An antibody Fv against an Archangiaceae response regulatory domain

The surface this antibody covered was a helix and its neighboring loops, one of them rich in proline, on a response regulatory domain-containing protein from Archangiaceae. Nothing here was measured: the structures were predicted, and each substitution's effect was inferred from how a model rated the interface.

Target: MVEDNEDIREGLTDLLESEGYSVVGTASAEDGLARLRTEVFHLVITDYMLPGENGGWMLEQAEREQRLRDTPAVMITAHPRVKPPPGVRLVHKPLDIDDFLRLVDHSVRPPPRAVGA

Starting antibody: VH: QVQLQQSGAELMKPGASVKISCKATGYTFTKYEVAWVKQRPGHGLEWIGEIYAGNGNTNYNEKFKGKATFTADTSSNTAYMQLSSLTSEDSAVYYCARSQRFELAYHYWGQGTTLTVSS VL: DIQMTQTTSSLSASLGDRVTISCRASQDILRNLNWYQQKPDGTVKLLIYYSKHLESGVPSRFSGSGSGTDYSLTISNLEQEDIATYFCQQDIYKPETFGGGTKLEIK

Modelled complex:
Amino acid sequence: MVEDNEDIREGLTDLLESEGYSVVGTASAEDGLARLRTEVFHLVITDYMLPGENGGWMLEQAEREQRLRDTPAVMITAHPRVKPPPGVRLVHKPLDIDDFLRLVDHSVRPPPRAVGA
Amino acid sequence: QVQLQQSGAELMKPGASVKISCKATGYTFTKYEVAWVKQRPGHGLEWIGEIYAGNGNTNYNEKFKGKATFTADTSSNTAYMQLSSLTSEDSAVYYCARSQRFELAYHYWGQGTTLTVSS
Amino acid sequence: DIQMTQTTSSLSASLGDRVTISCRASQDILRNLNWYQQKPDGTVKLLIYYSKHLESGVPSRFSGSGSGTDYSLTISNLEQEDIATYFCQQDIYKPETFGGGTKLEIK
Repeated sequence: MVEDNEDIREGLTDLLESEGYSVVGTASAEDGLARLRTEVFHLVITDYMLPGENGGWMLEQAEREQRLRDTPAVMITAHPRVKPPPGVRLVHKPLDIDDFLRLVDHSVRPPPRAVGA
Repeated sequence: QVQLQQSGAELMKPGASVKISCKATGYTFTKYEVAWVKQRPGHGLEWIGEIYAGNGNTNYNEKFKGKATFTADTSSNTAYMQLSSLTSEDSAVYYCARSQRFELAYHYWGQGTTLTVSS
Repeated sequence: DIQMTQTTSSLSASLGDRVTISCRASQDILRNLNWYQQKPDGTVKLLIYYSKHLESGVPSRFSGSGSGTDYSLTISNLEQEDIATYFCQQDIYKPETFGGGTKLEIK
């Protein structure tokens, strides 16, 4: 999970951990990419608009380096009309806690066999 | 190695329809969006819209709704744009372009297709 | 719709010069600004994306900067092959919009 706001990052981390998930939170896209290079994840959650590199850059670099392979990605934004990149789900702030948890649960479950690479 | 190869120039009469093709090679067609861009002589570039080849979902610039229709054929890895009810204002060069999977900039462009609509 | 303005429609410069092309957005585009080069033969290519990232294969004499509403493309050490029209584009809000272009000519 990549979120630059410390309070939001800590709150979402605590929420997800209380539901039984193992969470790695980072404050920047650069730090998120560093973790993607060293660990395997079941879901990537990132704020799209970050102070440094954006969440799309992080995901594209990880894809190029073969570190992302088929891991689902969710992008979060406060901006109401932002277009999502292909292949990610865009979620708007403020988050509804129950909707967010349902999204996370559905995203970590394997989908039925789908068209893909 | 990624290439977008467009169909050739078209000369059309007002009121007709035309279909411009954009054949994609060198990548997994269904993972990416293809966009369409219009350039009239001496004018800038206008975004017409895009299609996600994986599911056929489209986004149109409101200005081109009713004018342009996008399709994608995953068996031939080809995106199409149909322009209907042609007028002289549709005379332009039309480009297809592809973004990345997670970034929106158009990293790859077709060579352009010139459409001339004359009486 | 977000208007993208390139106030200079044409620019003439000498080989070896440093040239800066400006682009202004009608509202904050959060550094989601790209620069494209269109050669006289119609060929279009991406130069810079996300305000400052150099696309693979683009010479390092090209650079981008800016934030908020004000952005620029800089070409240092101008070469003959840089004769082209340069377009800025925002890609974060629909519809995506382009600047009017700046045609660069060499004296």

HC and LC mark the antibody's heavy and light chains, each numbered sequentially; residues without a chain label are the target's. At the start, HC CDR3 lay against the helix around E60, HC E33 and HC E50 paired with K83, and the LC covered the loops around M49 and V82. Each round was compared with the parent sequence, the best design up to that point.

Round 1. With HC F102K + LC Q27Y, predicted affinity fell sharply. HC F102, in CDR3, had nestled among G56, L59, E60, E63, L68 and V88, whereas LC Q27, in CDR1, had no lasting contact. The variant could not be placed reliably, plausibly because a charged lysine suited that partly hydrophobic pocket poorly. The parent sequence stayed.

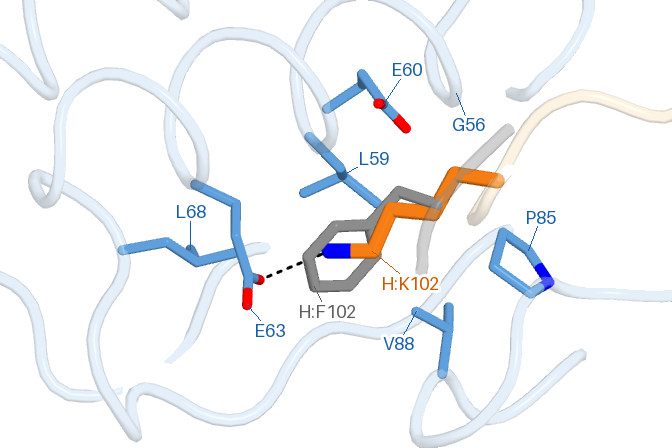
HC F102K, old side chain gray and new orange, with target residues including L59, L68 and V88 in blue. In every panel, a dashed line is a polar contact in that particular model; the text follows the consensus of the predictions, so the two can differ.

Round 2. HC E33P + HC Q100D brought a steep fall in predicted affinity and was discarded. HC E33, in CDR1, had formed a salt bridge with K83 and touched P86, while HC Q100, in CDR3, had rested on E60. No dependable complex emerged. Proline could not supply the charge, and aspartate may have repelled E60.

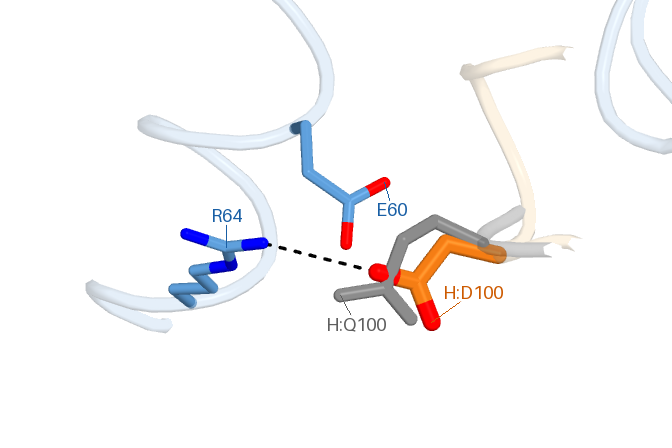
HC Q100D beside the target's E60 and R64.

Round 3. Predicted affinity fell far below the parent sequence's with HC F102D + LC Y50S, which was set aside. The binding mode became uncertain. An acid replaced the ring near E60 and E63, a likely mismatch, and LC CDR2 lost the tyrosine that had leaned on N54.

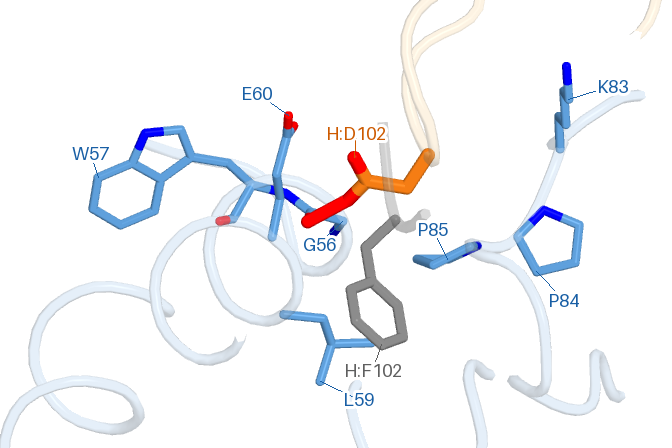
HC F102D with the target's G56, L59, E60 and P85.

Round 4. HC R101D + LC Y50L also made predicted affinity fall heavily, leaving the parent sequence in place. HC R101, in CDR3, had made a backbone hydrogen bond to E60 and a salt bridge with E63. The model settled on no clear arrangement; reversing the charge beside those acids was a plausible cause, though the tyrosine on N54 was gone too.

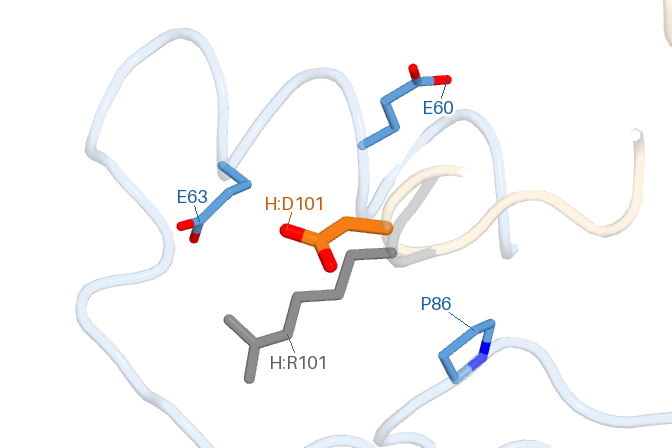
HC R101D near the target's E60, E63 and P86.

Round 5. On HC E103L + LC Y93F, predicted affinity rose greatly, and both entered the parent sequence. HC E103, in CDR3, had lain against W57 and E60, acid beside acid. Leucine kept those contacts and added G56, probably relieving repulsion. LC F93, in CDR3, touched R81 and V82 just as tyrosine had, so the leucine offered the clearer explanation, though it was not tested alone. Meanwhile HC R101 traded its E63 salt bridge for packing and a hydrogen bond to the P86 backbone, and LC Y49 bonded to Q61.

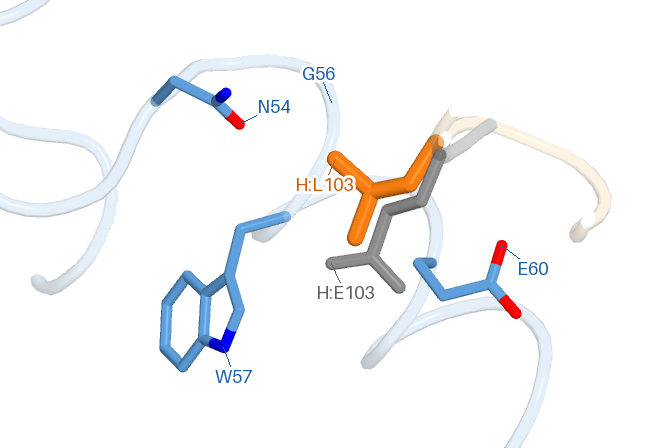
HC E103L against the target's G56, W57 and E60.

Round 6. HC K31Q + HC R101T produced a large fall in predicted affinity and was dropped. HC K31, in CDR1, had paired with D70; glutamine only grazed P86. Threonine exchanged arginine's contacts with E60, E63 and P86 for a backbone hydrogen bond with G87. Removing positive charge from this acidic surface probably hurt.

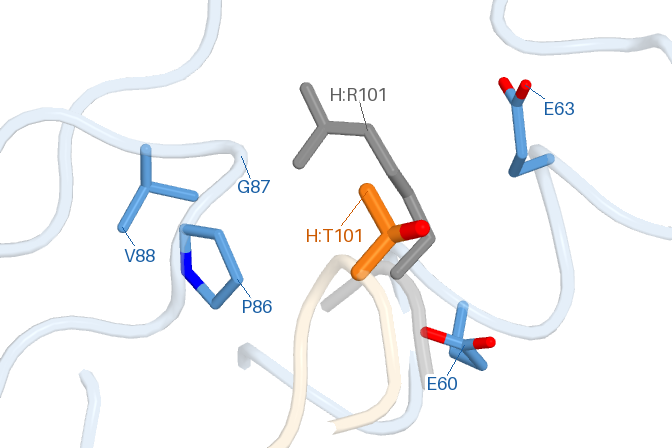
HC R101T with the target's E60, E63, P86 and G87.

Round 7. Predicted affinity fell with HC Q100S + HC F102Y, so neither was kept. Serine hydrogen-bonded to E60, and tyrosine held the pocket while also reaching G87. Between them, however, HC R101 let go of E60, E63 and P86, which may have outweighed those gains.

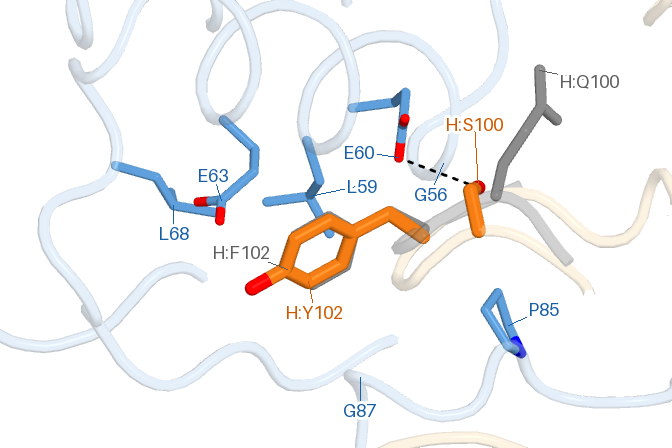
HC Q100S and HC F102Y among the target's L59, E60, E63, L68 and G87.

Round 8. HC E50I + HC F102T sent predicted affinity falling steeply and went no further. The complex was too uncertain to read. Isoleucine could not replace the salt bridge from HC CDR2 to K83, and threonine was probably too small for the pocket.

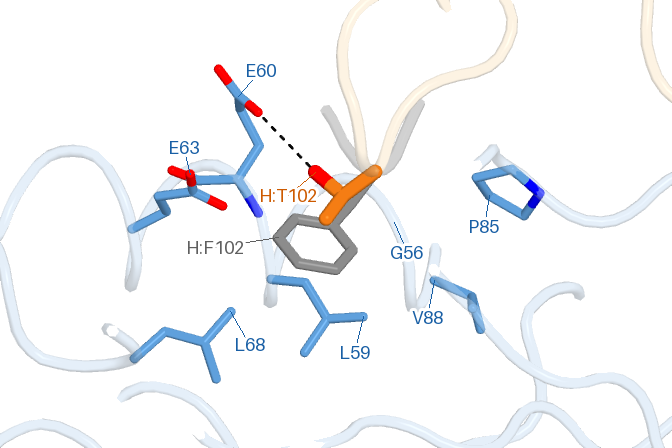
HC F102T facing the target's L59, L68 and V88.

Round 9. For HC R101D + HC Y106Q, predicted affinity again fell a long way, and the parent sequence stood. No trustworthy placement was found. HC Y106, in CDR3, had only brushed K83, so suspicion rested mainly on the aspartate near E60 and E63, as in round 4.

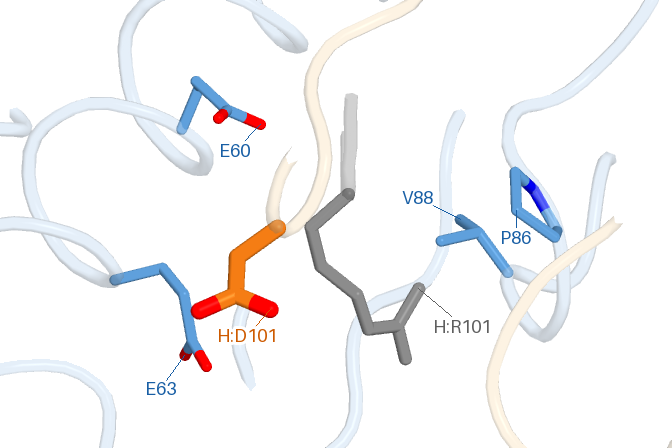
HC R101D, overlaid on the parent sequence's pose, near the target's E60, E63 and P86.

Round 10. A pronounced fall in predicted affinity followed HC F102V + LC F93I, which was not retained. The rings that had met the pocket and the R81 and V82 loop both became smaller, branched side chains, and the model could not position the antibody with confidence. Hydrophobicity alone was apparently insufficient at one or both sites.

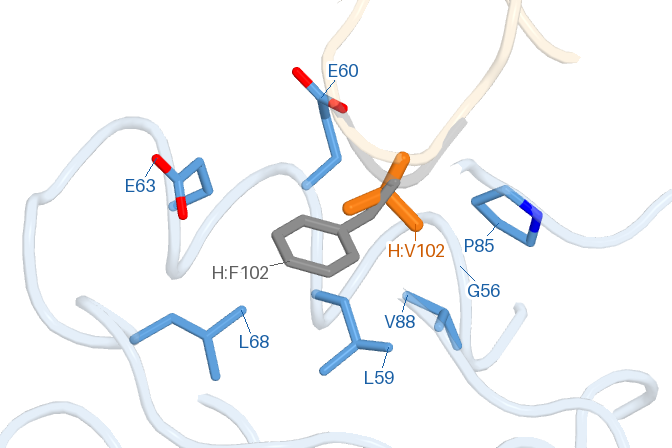
HC F102V with the target's L59, L68 and V88.

Round 11. Under HC Y52F + HC R101G, predicted affinity fell sharply, and the pair was left behind. HC Y52, in CDR2, had packed against P86 and G87, which phenylalanine scarcely reached. Glycine lost arginine's hydrogen bonds and may have loosened CDR3. Farther off, the salt bridges from LC K52 to E53 and from LC E55 to R64 disappeared.

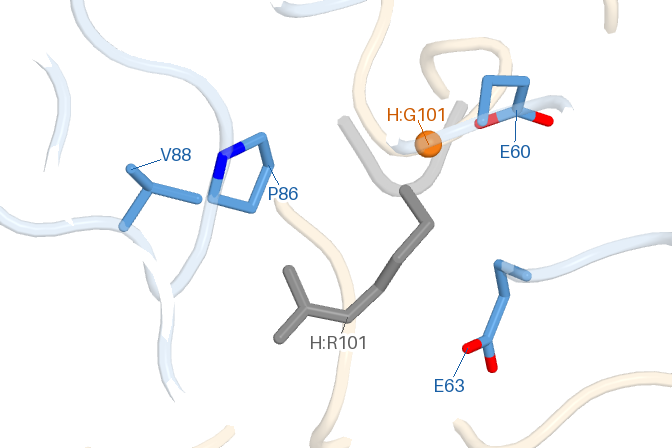
HC R101G near the target's E60, E63 and P86.

Round 12. HC Q100L alone made predicted affinity rise, and it joined the parent sequence. Leucine rested on E60 as glutamine had, perhaps fitting the glutamate's hydrocarbon stem better. LC E96 gained contact with K83 while HC E33 lost its salt bridge there, so the contacts gave no clear explanation.

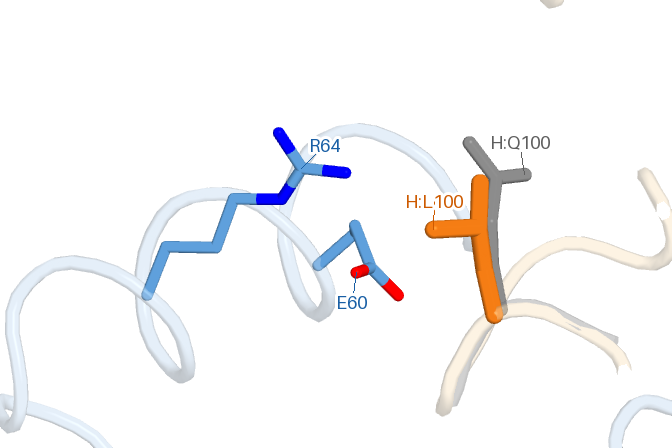
HC Q100L beside the target's E60 and R64.

Round 13. Predicted affinity fell on HC L100K + HC F102Y, and the parent sequence was unchanged. Lysine lay on E60 without forming a salt bridge, and tyrosine matched phenylalanine's contacts, but HC E33 and HC Y52 slipped off P86. Tyrosine had also featured in round 7, hinting that its hydroxyl was unwelcome, though it was never isolated.

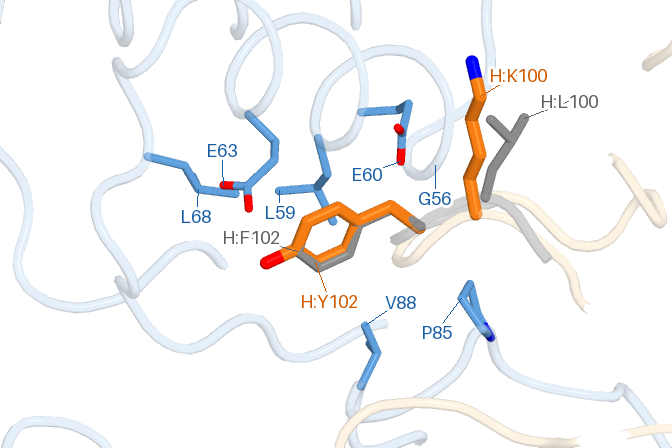
HC L100K and HC F102Y with the target's L59, E60, L68 and V88.

Round 14. With LC K52Y + LC F93Y came a fall in predicted affinity, so neither was carried forward. In LC CDR2, a salt bridge to E53 gave way to a hydrogen bond and packing. The restored LC Y93 only skimmed H79, R81 and V82, where phenylalanine had sat against V82. Either loss could have been responsible.

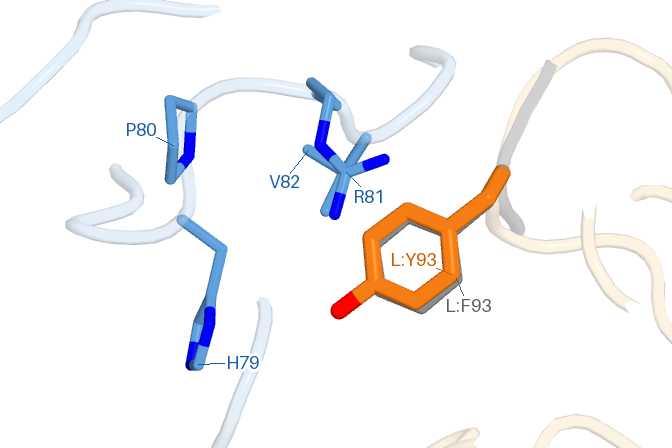
LC F93Y beside the target's H79, R81 and V82.

Round 15. Predicted affinity rose with HC L104N + LC K94W, and both were adopted. In HC CDR3, asparagine kept leucine's contact with K83 and added a hydrogen bond to the P84 backbone. In LC CDR3, tryptophan packed against K83, which lysine had hardly touched, and removed a like charge. Either could have helped, despite HC Y52 leaving P86.

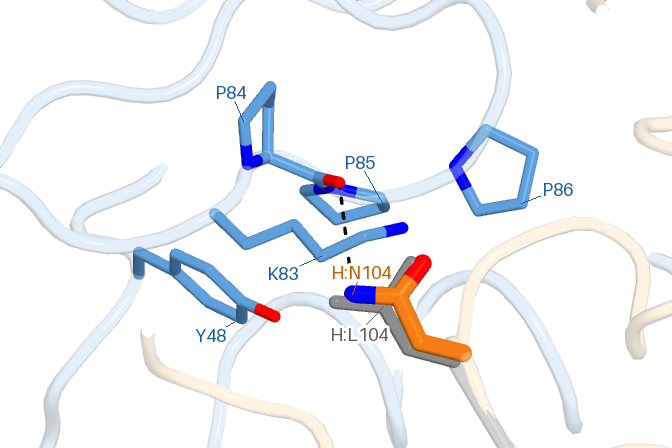
HC L104N with the target's K83, P84 and P85.

The best design combined HC Q100L + HC E103L + HC L104N + LC Y93F + LC K94W. Its interface was confidently modelled, and its predicted affinity stood far above the starting antibody's.

Final antibody: VH: QVQLQQSGAELMKPGASVKISCKATGYTFTKYEVAWVKQRPGHGLEWIGEIYAGNGNTNYNEKFKGKATFTADTSSNTAYMQLSSLTSEDSAVYYCARSLRFLNAYHYWGQGTTLTVSS VL: DIQMTQTTSSLSASLGDRVTISCRASQDILRNLNWYQQKPDGTVKLLIYYSKHLESGVPSRFSGSGSGTDYSLTISNLEQEDIATYFCQQDIFWPETFGGGTKLEIK

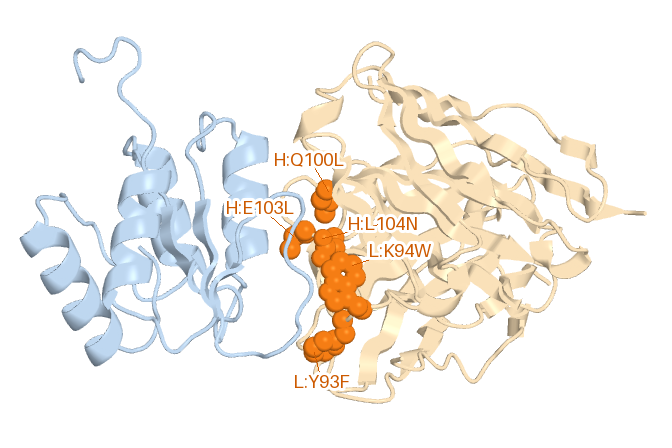
The final complex, with the target pale blue, the antibody pale orange and the substituted side chains as orange spheres.

What did this target want? Although most substitutions came in pairs, the predictions favored phenylalanine at HC 102, in the pocket lined by L59, L68 and V88, with arginine at HC 101 and leucines at HC 100 and HC 103 around E60. Around K83 they favored glutamates at HC 33 and HC 50, together with asparagine at HC 104 and tryptophan at LC 94. The best design also had phenylalanine at LC 93 against V82, and lysines at HC 31 and LC 52 facing D70 and E53. The predictions weighed against acids near E60 and E63, small or polar replacements at HC 102, and giving up the arginine at HC 101.